Client: I have a 70-residue minibinder aimed at the protein phosphatase CheZ from Pseudomonadota.

Target sequence: MASANQATQLEAARALVEALEKNDEIAAEEQLTILAKAQESHLFKEVGKLTRELHDSLNNFNLDAKLVDLTQNNMPNTRERLNYVITTTEEAAHKTLGYIDNTLPLAQELRNTAEKIDESWHRFRKKEMNADEFRLLVKEIEEYLPTVKQHADQVHHNLSEMMLAQGFQDLTGQVIRQVISLVEEVEDSLVQLVKVAGKPKQSPNKKEIDPIKAEGPQINAQDNPNVVNNQDDVDDLLSSLGF

Starting binder sequence: LKEILEELVELLEQSIKIYKIHKNRPEEIKKKIGNKGGKARKILEKKIKKYQKEIDFLEYLKDAVEEILQ

Modelled complex:
């Protein structure tokens, strides 16, 4: 009875009540999505228990044709795309962290040199610097300016390479959504199997669950600009850079 | 049916692996910038939490499919 999923459902239900009391439609819709996902997962487990009980008594019907199509077409294609995404993601993560490791010291070196020059410049402004000290300051500045240009070019190159390495993130989300869709198709097939086996007299009106589960929670919440706060643009930039 | 569910578990495992790689990246960057990151640190923490929620959901689905396989 008490499971981690039931505790999560209770927290989401409480948050939904709070959101509705505040007329926060965005927060309310978020909590409804959490509850729908939790109910989908719970239903999948219940169907599994019943399916094992009914294994010997069920005959293949049109359900096998759908399962064959999943096995022959949809799942192998999704597996191939996942393997590509895994390899590409591992390579991108390695490159991105490597460029960050190369870039952070450049920024620290520039800051340290600028502090030294600023201290010397402050002494010059106070007329605390003799001619020999001033010649040294000029030499330091003459070396600093080319160094700044070189480090800025290297930072720009490293940032460009990090952006190139992250070009596959749109594919990652698409492929994982395909996996979730496959789970939903299997769940729907198993639910229909249980309904056929569990009801000697079938009522025809049973379509309401599938359209809501298949379309409502994930795409609309992500595409709704009113749900997005002002920080999402920064999150998108960091994701592009591999963060 | 059994073969389909086994393949679905493998697809979910691969999906979890991908999101773990995505979560590890902001975690490593957060270590590298330390406490000095300010706003960047908060953005990384938000992203880590987002990926962890997706991982938790996929692991729950995987556990459900594995229970059917028994």
């Amino acid at each position: 009875m008490a499971s981690a999923n039931q505790a999560t459902q209770l927290e989401a239900a409480r948050a939904l009540v709070e959101a509705l009391e505040k007329n926060d439609e965005i927060a309310a819709e978020e909590q409804l999505t959490i509850l729908a996902k939790a109910q989908e997962s719970h239903l999948f487990k219940e169907v599994g228990k019943l399916t094992r009980e009914l294994h010997d008594s069920l005959n293949n019907f049109n359900l096998d044709a759908k399962l064959v199509d999943l096995t022959q077409n949809n799942m192998p294609n999704t597996r191939e795309r996942l393997n590509y995404v895994i390899t590409t993601t591992e390579e991108a993560a390695h490159k991105t962290l490597g460029y960050i490791d190369n870039t952070l010291p450049l920024a620290q070196e520039l800051r340290n040199t600028a502090e030294k020059i600023d201290e010397s410049w402050h002494r010059f402004r106070k007329k605390e610097m003799n001619a020999d000290e001033f010649r040294l300051l000029v030499k330091e500045i003459e070396e600093y300016l080319p160094t700044v240009k070189q480090h800025a070019d290297q930072v720009h190159h490293n940032l460009s390479e990090m952006m190139l390495a992250q070009g596959f993130q749109d594919l990652t989300g698409q492929v994982i959504r395909q996996v979730i869709s496959l789970v939903e198709e299997v769940e729907d097939s198993l639910v229909q199997l249980v309904k056929v086996a569990g009801k000697p007299k079938q009522s025809p009106n049973k379509k309401e669950i599938d359209p809501i589960k298949a379309e409502g929670p994930q795409i609309n919440a992500q595409d709704n600009p009113n749900v997005v706060n002002n920080q999402d643009d920064v999150d998108d930039l960091l994701s592009s850079l591999g963060f | 049916l059994k073969e389909i569910l086994e393949e679905l578990v493998e697809l979910l495992e691969q999906s979890i692996k991908i999101y773990k790689i995505h979560k590890n990246r902001p975690e490593e960057i957060k270590k590298k910038i330390g406490n000095k990151g300010g706003k960047a640190r908060k953005i990384l923490e938000k992203k880590i939490k987002k990926y962890q929620k997706e991982i938790d959901f996929l692991e729950y689905l995987k556990d459900a499919v594995e229970e059917i396989l028994q």

How does it sit?

Consultant: The binder's first helix lies along the target's helices. Its Leu8, Leu11 and Leu12 cover a hydrophobic patch that includes target Met75, Leu82, Val179 and Val183, while its Glu7 and Glu10 form salt bridges with target Arg79. From the second helix, binder Leu58 rests on target Ile176 and Ile180. Every structure and binding effect here is a prediction, not an experimental finding.

Client: Binder Leu1, in the loop at the chain's start, touches target Leu190. What does Leu1Met do?

Consultant: The modelled interaction gets stronger, making this the best design so far. Met1 keeps Leu190 and also reaches target Leu67, probably because its longer, flexible side chain can span the two leucines.

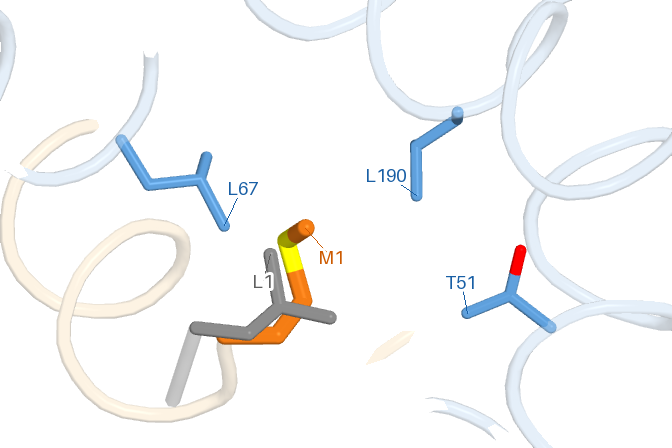
Leu1Met near target Leu67 and Leu190, with the old side chain gray, the new one orange and target residues blue. Only one of the repeated predictions is pictured each time, with dashes for its possible hydrogen bonds; the text counts only contacts that most of the models share.

Client: With Met1 against those leucines, what about Met1Gln?

Consultant: Predicted binding is much weaker, and no reliable pose emerges, so Met1 stays. Glutamine is similar in size, which suggests that its polar amide is the problem on this greasy surface.

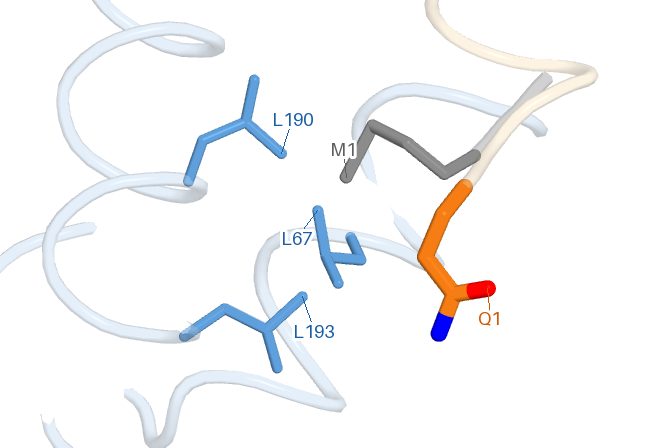
Met1Gln with target Leu67, Leu190 and Leu193.

Client: Binder Glu10, on the first helix, pairs with target Arg79. How does Glu10Lys fare?

Consultant: It is computed to be strongly unfavorable and is dropped. Lys10 finds no lasting contact with the target. The salt bridge is gone, and a positive charge near the arginine is likely to repel it.

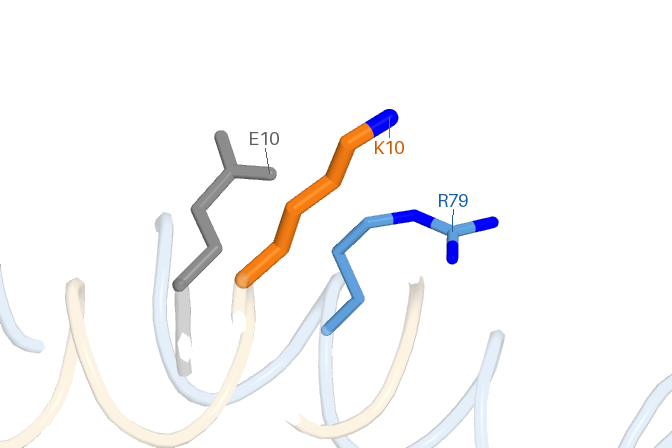
Glu10Lys beside target Arg79.

Client: Farther along that helix, binder His22 rests on target Thr89. What happens with His22Gln?

Consultant: Predicted binding is stronger, so Gln22 joins Met1 in the best design so far. It only grazes target Thr89, Phe168, Gln169 and Thr172, while the binder shifts and its Ile68 loses contact with target Gly48. A flexible amide may suit this largely polar spot, though such light contacts don't establish the cause.

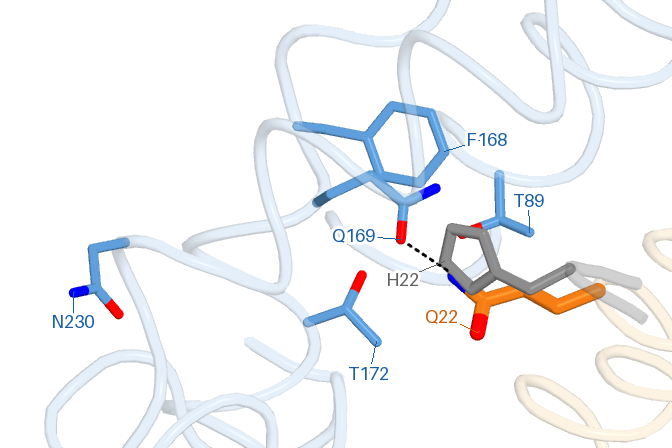
His22Gln among target Thr89, Phe168, Gln169 and Thr172.

Client: Binder Leu11 sits mid-patch, against target Arg79, Leu82 and Val179. And Leu11Met?

Consultant: The modelled interaction is essentially unchanged, and Leu11 is retained. In a shifted pose, Met11 keeps those neighbors and adds target Met75, Thr78 and Leu182. Either side chain seems to fill the space adequately, so touching more residues need not help.

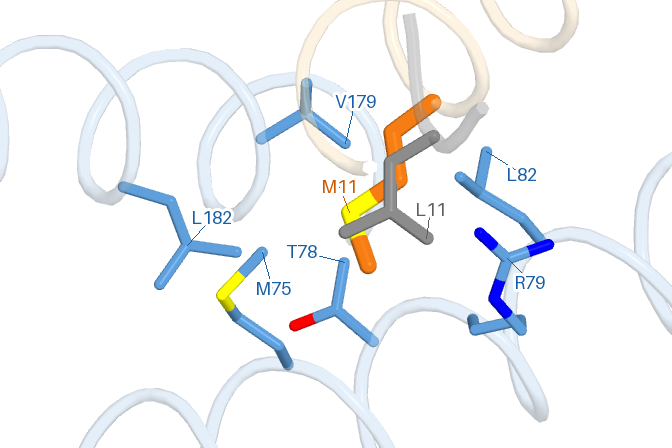
Leu11Met with target Met75, Thr78, Arg79, Leu82, Val179 and Leu182.

Client: Binder Glu54, on the second helix, has no consistent contact with the target. What does Glu54Ile do?

Consultant: It greatly weakens the modelled interaction and is discarded. The complex has no dependable pose, and there is no lost Glu54 contact to explain that.

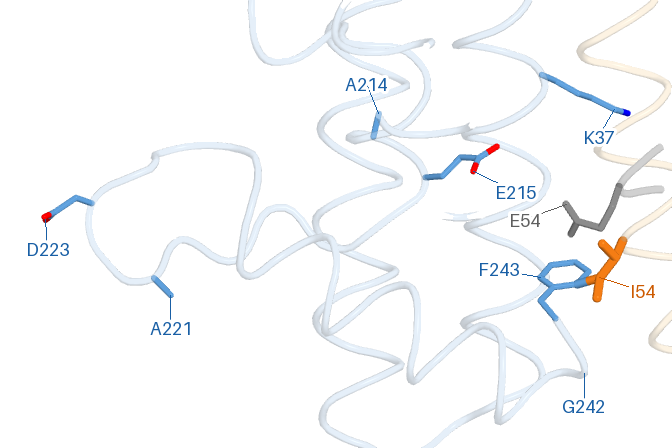
Glu54Ile with target residues including Lys37, Glu215 and Asp223.

Client: Back at binder Gln22, which brushes target Thr89, Phe168, Gln169 and Thr172, what about Gln22Leu?

Consultant: Predicted binding is far weaker, with the binder's placement uncertain, so Gln22 remains. Histidine and glutamine can both form hydrogen bonds and leucine cannot, suggesting that this position needs a polar group.

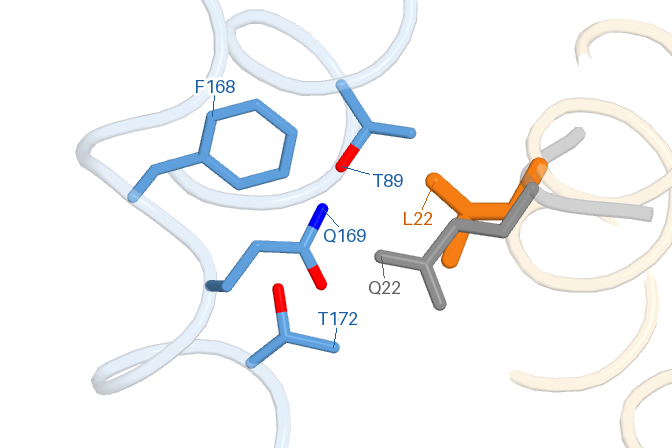
Gln22Leu laid onto the earlier design's pose, with target Thr89, Phe168, Gln169 and Thr172.

Client: And Glu54Leu, at that second-helix position with no regular target partner?

Consultant: This mutation is computed to be highly unfavorable, again without a trustworthy pose, and Glu54 is kept. Leucine suits helices better than isoleucine does, so the shared problem may be swapping a charge for a hydrophobic group. The contacts don't settle it.

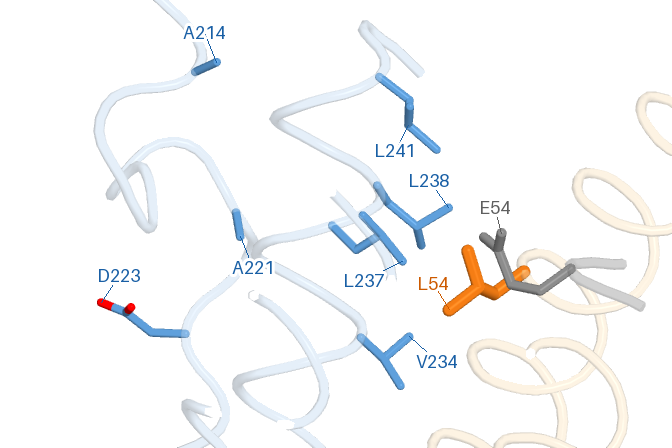
Glu54Leu with target residues including Ala214, Asp223 and Leu238.

Client: What if binder Glu10, the partner of target Arg79, is shortened by Glu10Asp?

Consultant: Predicted binding is about the same, and Glu10 stays. Asp10 preserves the salt bridge, though the pose moves and binder Gln14 loses its hydrogen bond to target Asn83. Together with the lysine design, this suggests that charge matters more than length here.

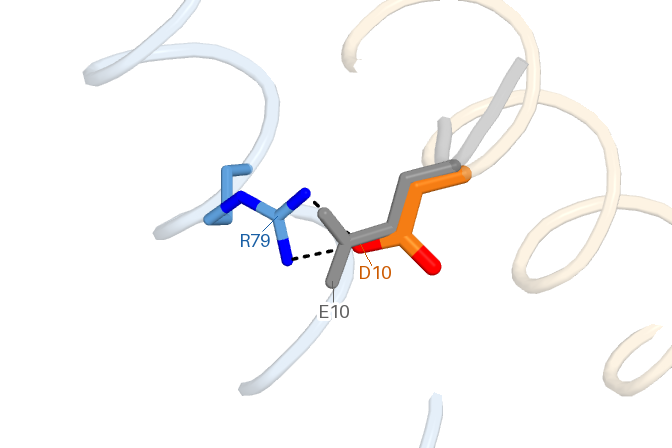
Glu10Asp beside target Arg79.

Client: Binder Phe57, on the second helix, touches target Glu40 and Ile180. How does Phe57Leu do?

Consultant: The modelled interaction gets weaker, so Phe57 is retained. Leu57 holds no stable target contact, and the binder shifts, with its Glu7 now lying against target Arg79. Leucine probably lacks the ring's reach toward Ile180.

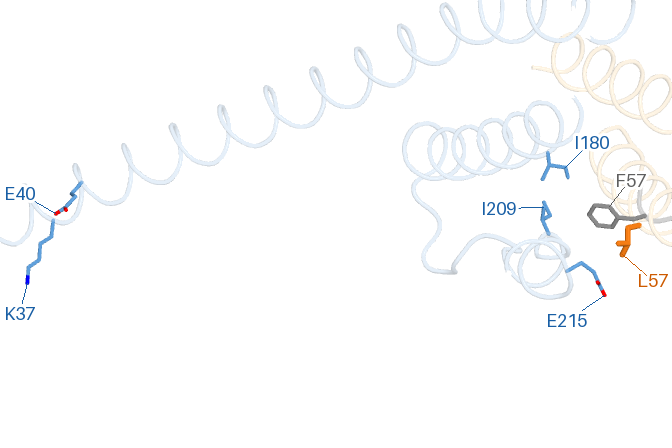
Phe57Leu with target residues including Glu40 and Ile180.

Client: On the first helix, binder Gln14 hydrogen-bonds to target Asn83 and touches Ile86. What about Gln14Met?

Consultant: It is computed to be favorable, and the best design so far now carries Met1, Met14 and Gln22. Met14 lies against target Arg79, Leu82, Asn83 and Ile86. As the pose adjusts, binder Leu11 gains target Thr78 and binder Lys17 gains Ile86. Covering this partly hydrophobic surface appears to be worth more than the hydrogen bond.

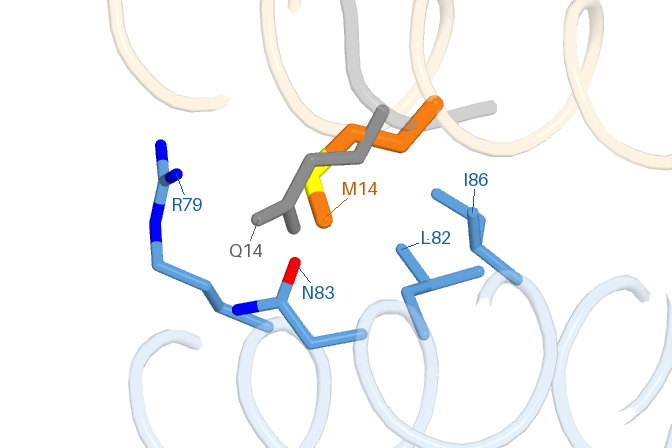
Gln14Met with target Arg79, Leu82, Asn83 and Ile86.

Client: Binder Leu61, on the second helix, only skims target Ile180. What does Leu61Lys do?

Consultant: It leaves predicted binding roughly level and is not carried forward. Lys61 forms a salt bridge with target Glu187, but the binder moves and its Leu11 loses target Thr78. The changes may cancel, or the bridge may add little because water competes for both charges.

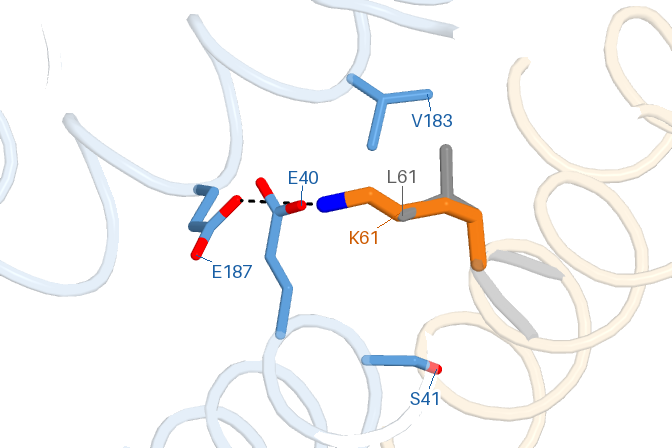
Leu61Lys with target residues including Val183 and Glu187, the old binder laid onto the new pose.

Client: Binder Lys49, on the same helix, makes no sustained target contact. And Lys49Ala?

Consultant: There is no real change in the modelled interaction, so Lys49 stays. The pose shifts, but Ala49 doesn't engage the target either, consistent with a position outside the interface.

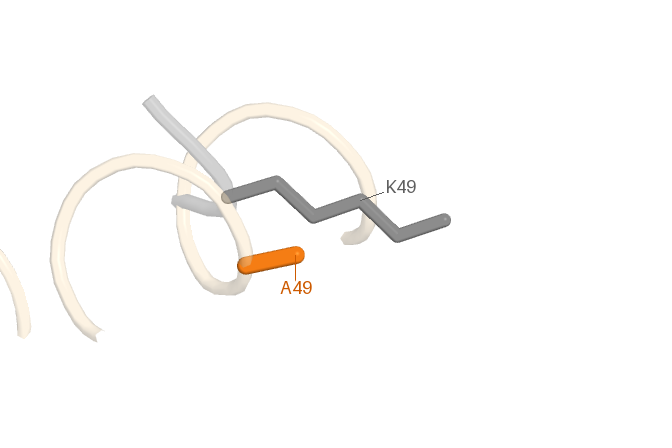
Lys49Ala, with no target residue close enough to be drawn.

Client: Binder Leu11 now contacts target Met75, Thr78, Arg79, Leu82 and Val179. What happens with Leu11Trp?

Consultant: Predicted binding becomes much weaker, and Leu11 is kept. Trp11 touches target Thr71, Thr78, Leu82, Val179 and Leu182 in a shifted pose. Binder Met1 trades target Leu190 for Leu63 and Asp64, binder Ile4 trades Met75 for Leu67, and binder Glu7 also loses Met75. A space that accepts leucine or methionine seems too tight for the rigid double ring, which likely displaces this end of the helix.

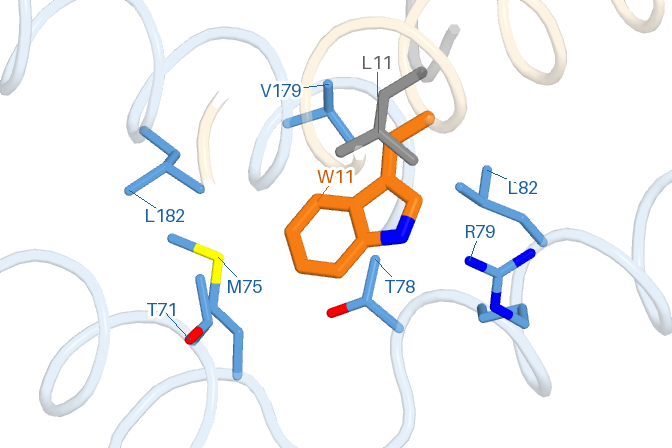
Leu11Trp with target Thr71, Met75, Thr78, Arg79, Leu82, Val179 and Leu182.

Client: Binder Glu7 rests on target Met75 and forms a salt bridge with Arg79. What about Glu7Gly?

Consultant: The mutation is computed to be about neutral and is not adopted. Gly7 hardly touches either residue. The binder resettles, with its Glu10 against target Arg79, its Arg25 against Ala93, and its Ile4 moving from Met75 to Leu67. These adjustments may compensate, and Glu7 looks more dispensable than its contacts suggest.

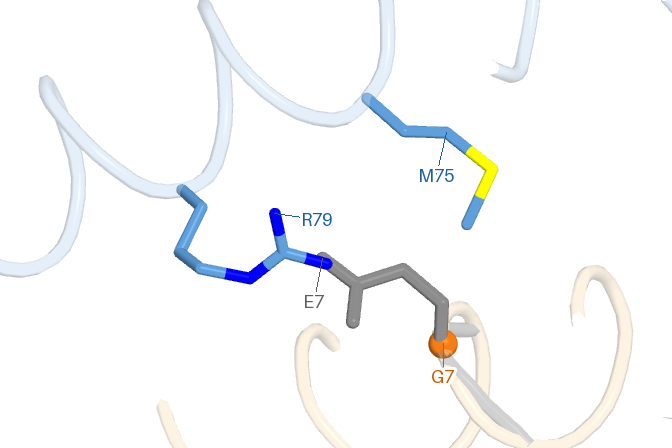
Glu7Gly with target Met75 and Arg79, the old binder laid onto the new pose.

Client: Binder Phe57 currently leans on target Ile180. How does Phe57Tyr compare?

Consultant: Predicted binding holds steady, and Phe57 remains. Tyr57 keeps the Ile180 contact, while a shift brings binder Ile4 against target Leu67. Given the leucine result, the aromatic ring seems to be what counts, with the hydroxyl adding nothing evident.

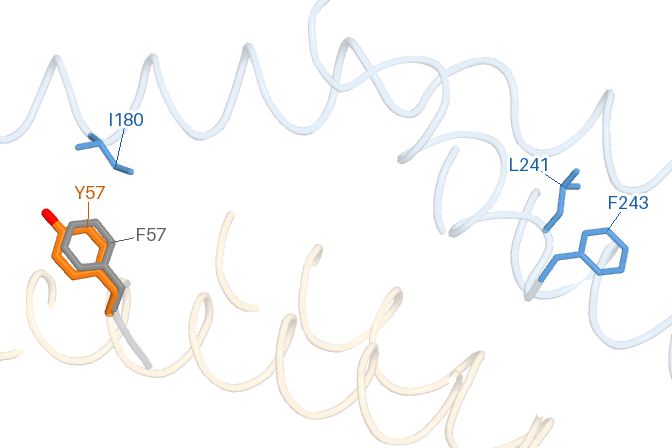
Phe57Tyr with target Ile180, Leu241 and Phe243.

Client: Binder Ile4, early in the first helix, touches target Thr71 and Met75. What does Ile4Val do?

Consultant: The modelled interaction is much as before, so Ile4 stays. Val4 keeps both contacts in a shifted pose, suggesting that the smaller branched side chain is enough.

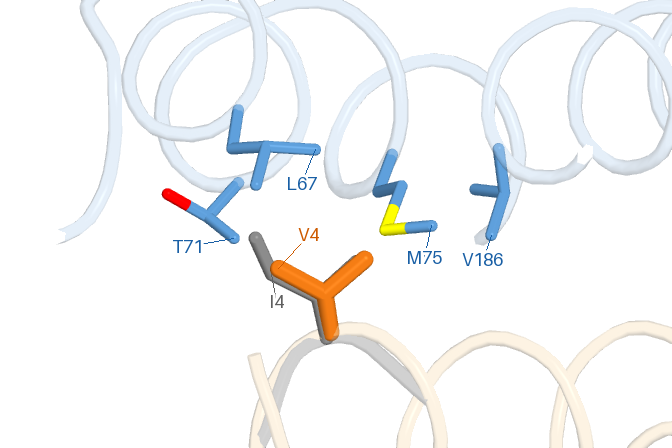
Ile4Val with target Leu67, Thr71, Met75 and Val186, the old binder laid onto the new pose.

Client: Binder Lys53, on the second helix, has no persistent target partner. And Lys53Arg?

Consultant: Predicted binding is practically the same, and Lys53 is retained. Arg53 finds no partner either, although binder Ile4 picks up target Leu67. Keeping the same charge at a noncontacting position plausibly changes little.

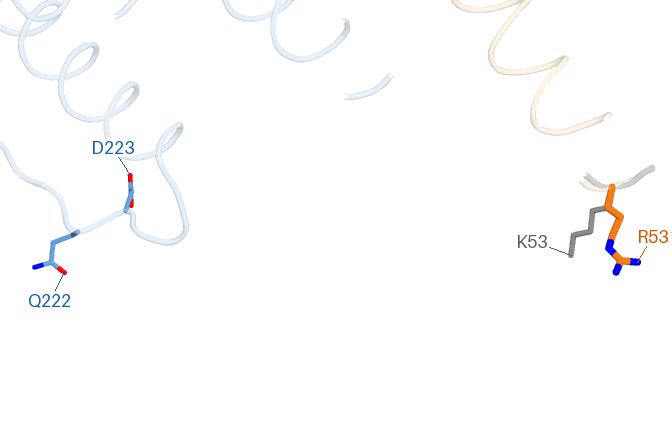
Lys53Arg with target Gln222 and Asp223.

Client: Which design is best overall?

Consultant: The one combining Leu1Met, His22Gln and Gln14Met. Its predicted binding is far stronger than the starting design's, and its interface is modelled with confidence. In this complex, binder Gln22 hydrogen-bonds to target Gln169, while Met1 touches Leu190 but no longer Leu67.

Final binder sequence: MKEILEELVELLEMSIKIYKIQKNRPEEIKKKIGNKGGKARKILEKKIKKYQKEIDFLEYLKDAVEEILQ

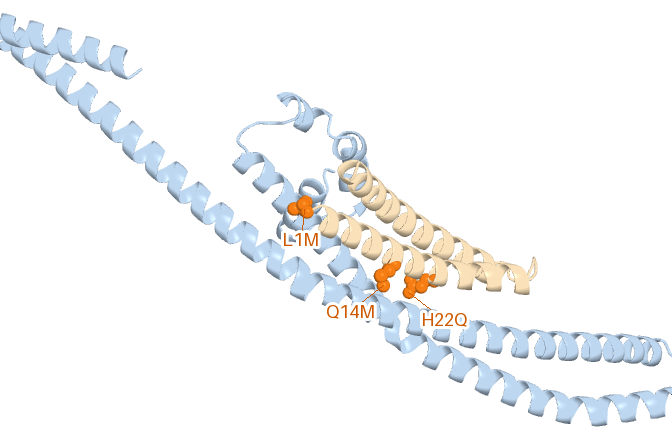
The whole final complex, with the target pale blue, the binder pale orange and side chains that differ from the start as orange spheres.

Client: So what does this target want from a binder?

Consultant: The predictions favor a helix laying medium-sized hydrophobic side chains along the target's nonpolar surface. That means methionine at binder position 1 by target Leu190, isoleucine or valine at 4, leucine or methionine at 11, and methionine at 14 by target Leu82 and Ile86. Binder Leu8, Leu12, Ile18 and Leu58 also make hydrophobic contacts, though no mutation here tests them.

Around that core, the predictions favor an acidic residue at binder position 10 for target Arg79, glutamine at 22 near target Gln169, and an aromatic ring at 57 against target Ile180. Positions 7, 49, 53 and 61 tolerate the substitutions tried. The changes predicted to weaken binding, and so to avoid, are glutamine at 1, lysine at 10, tryptophan at 11, leucine at 22 or 57, and isoleucine or leucine in place of Glu54.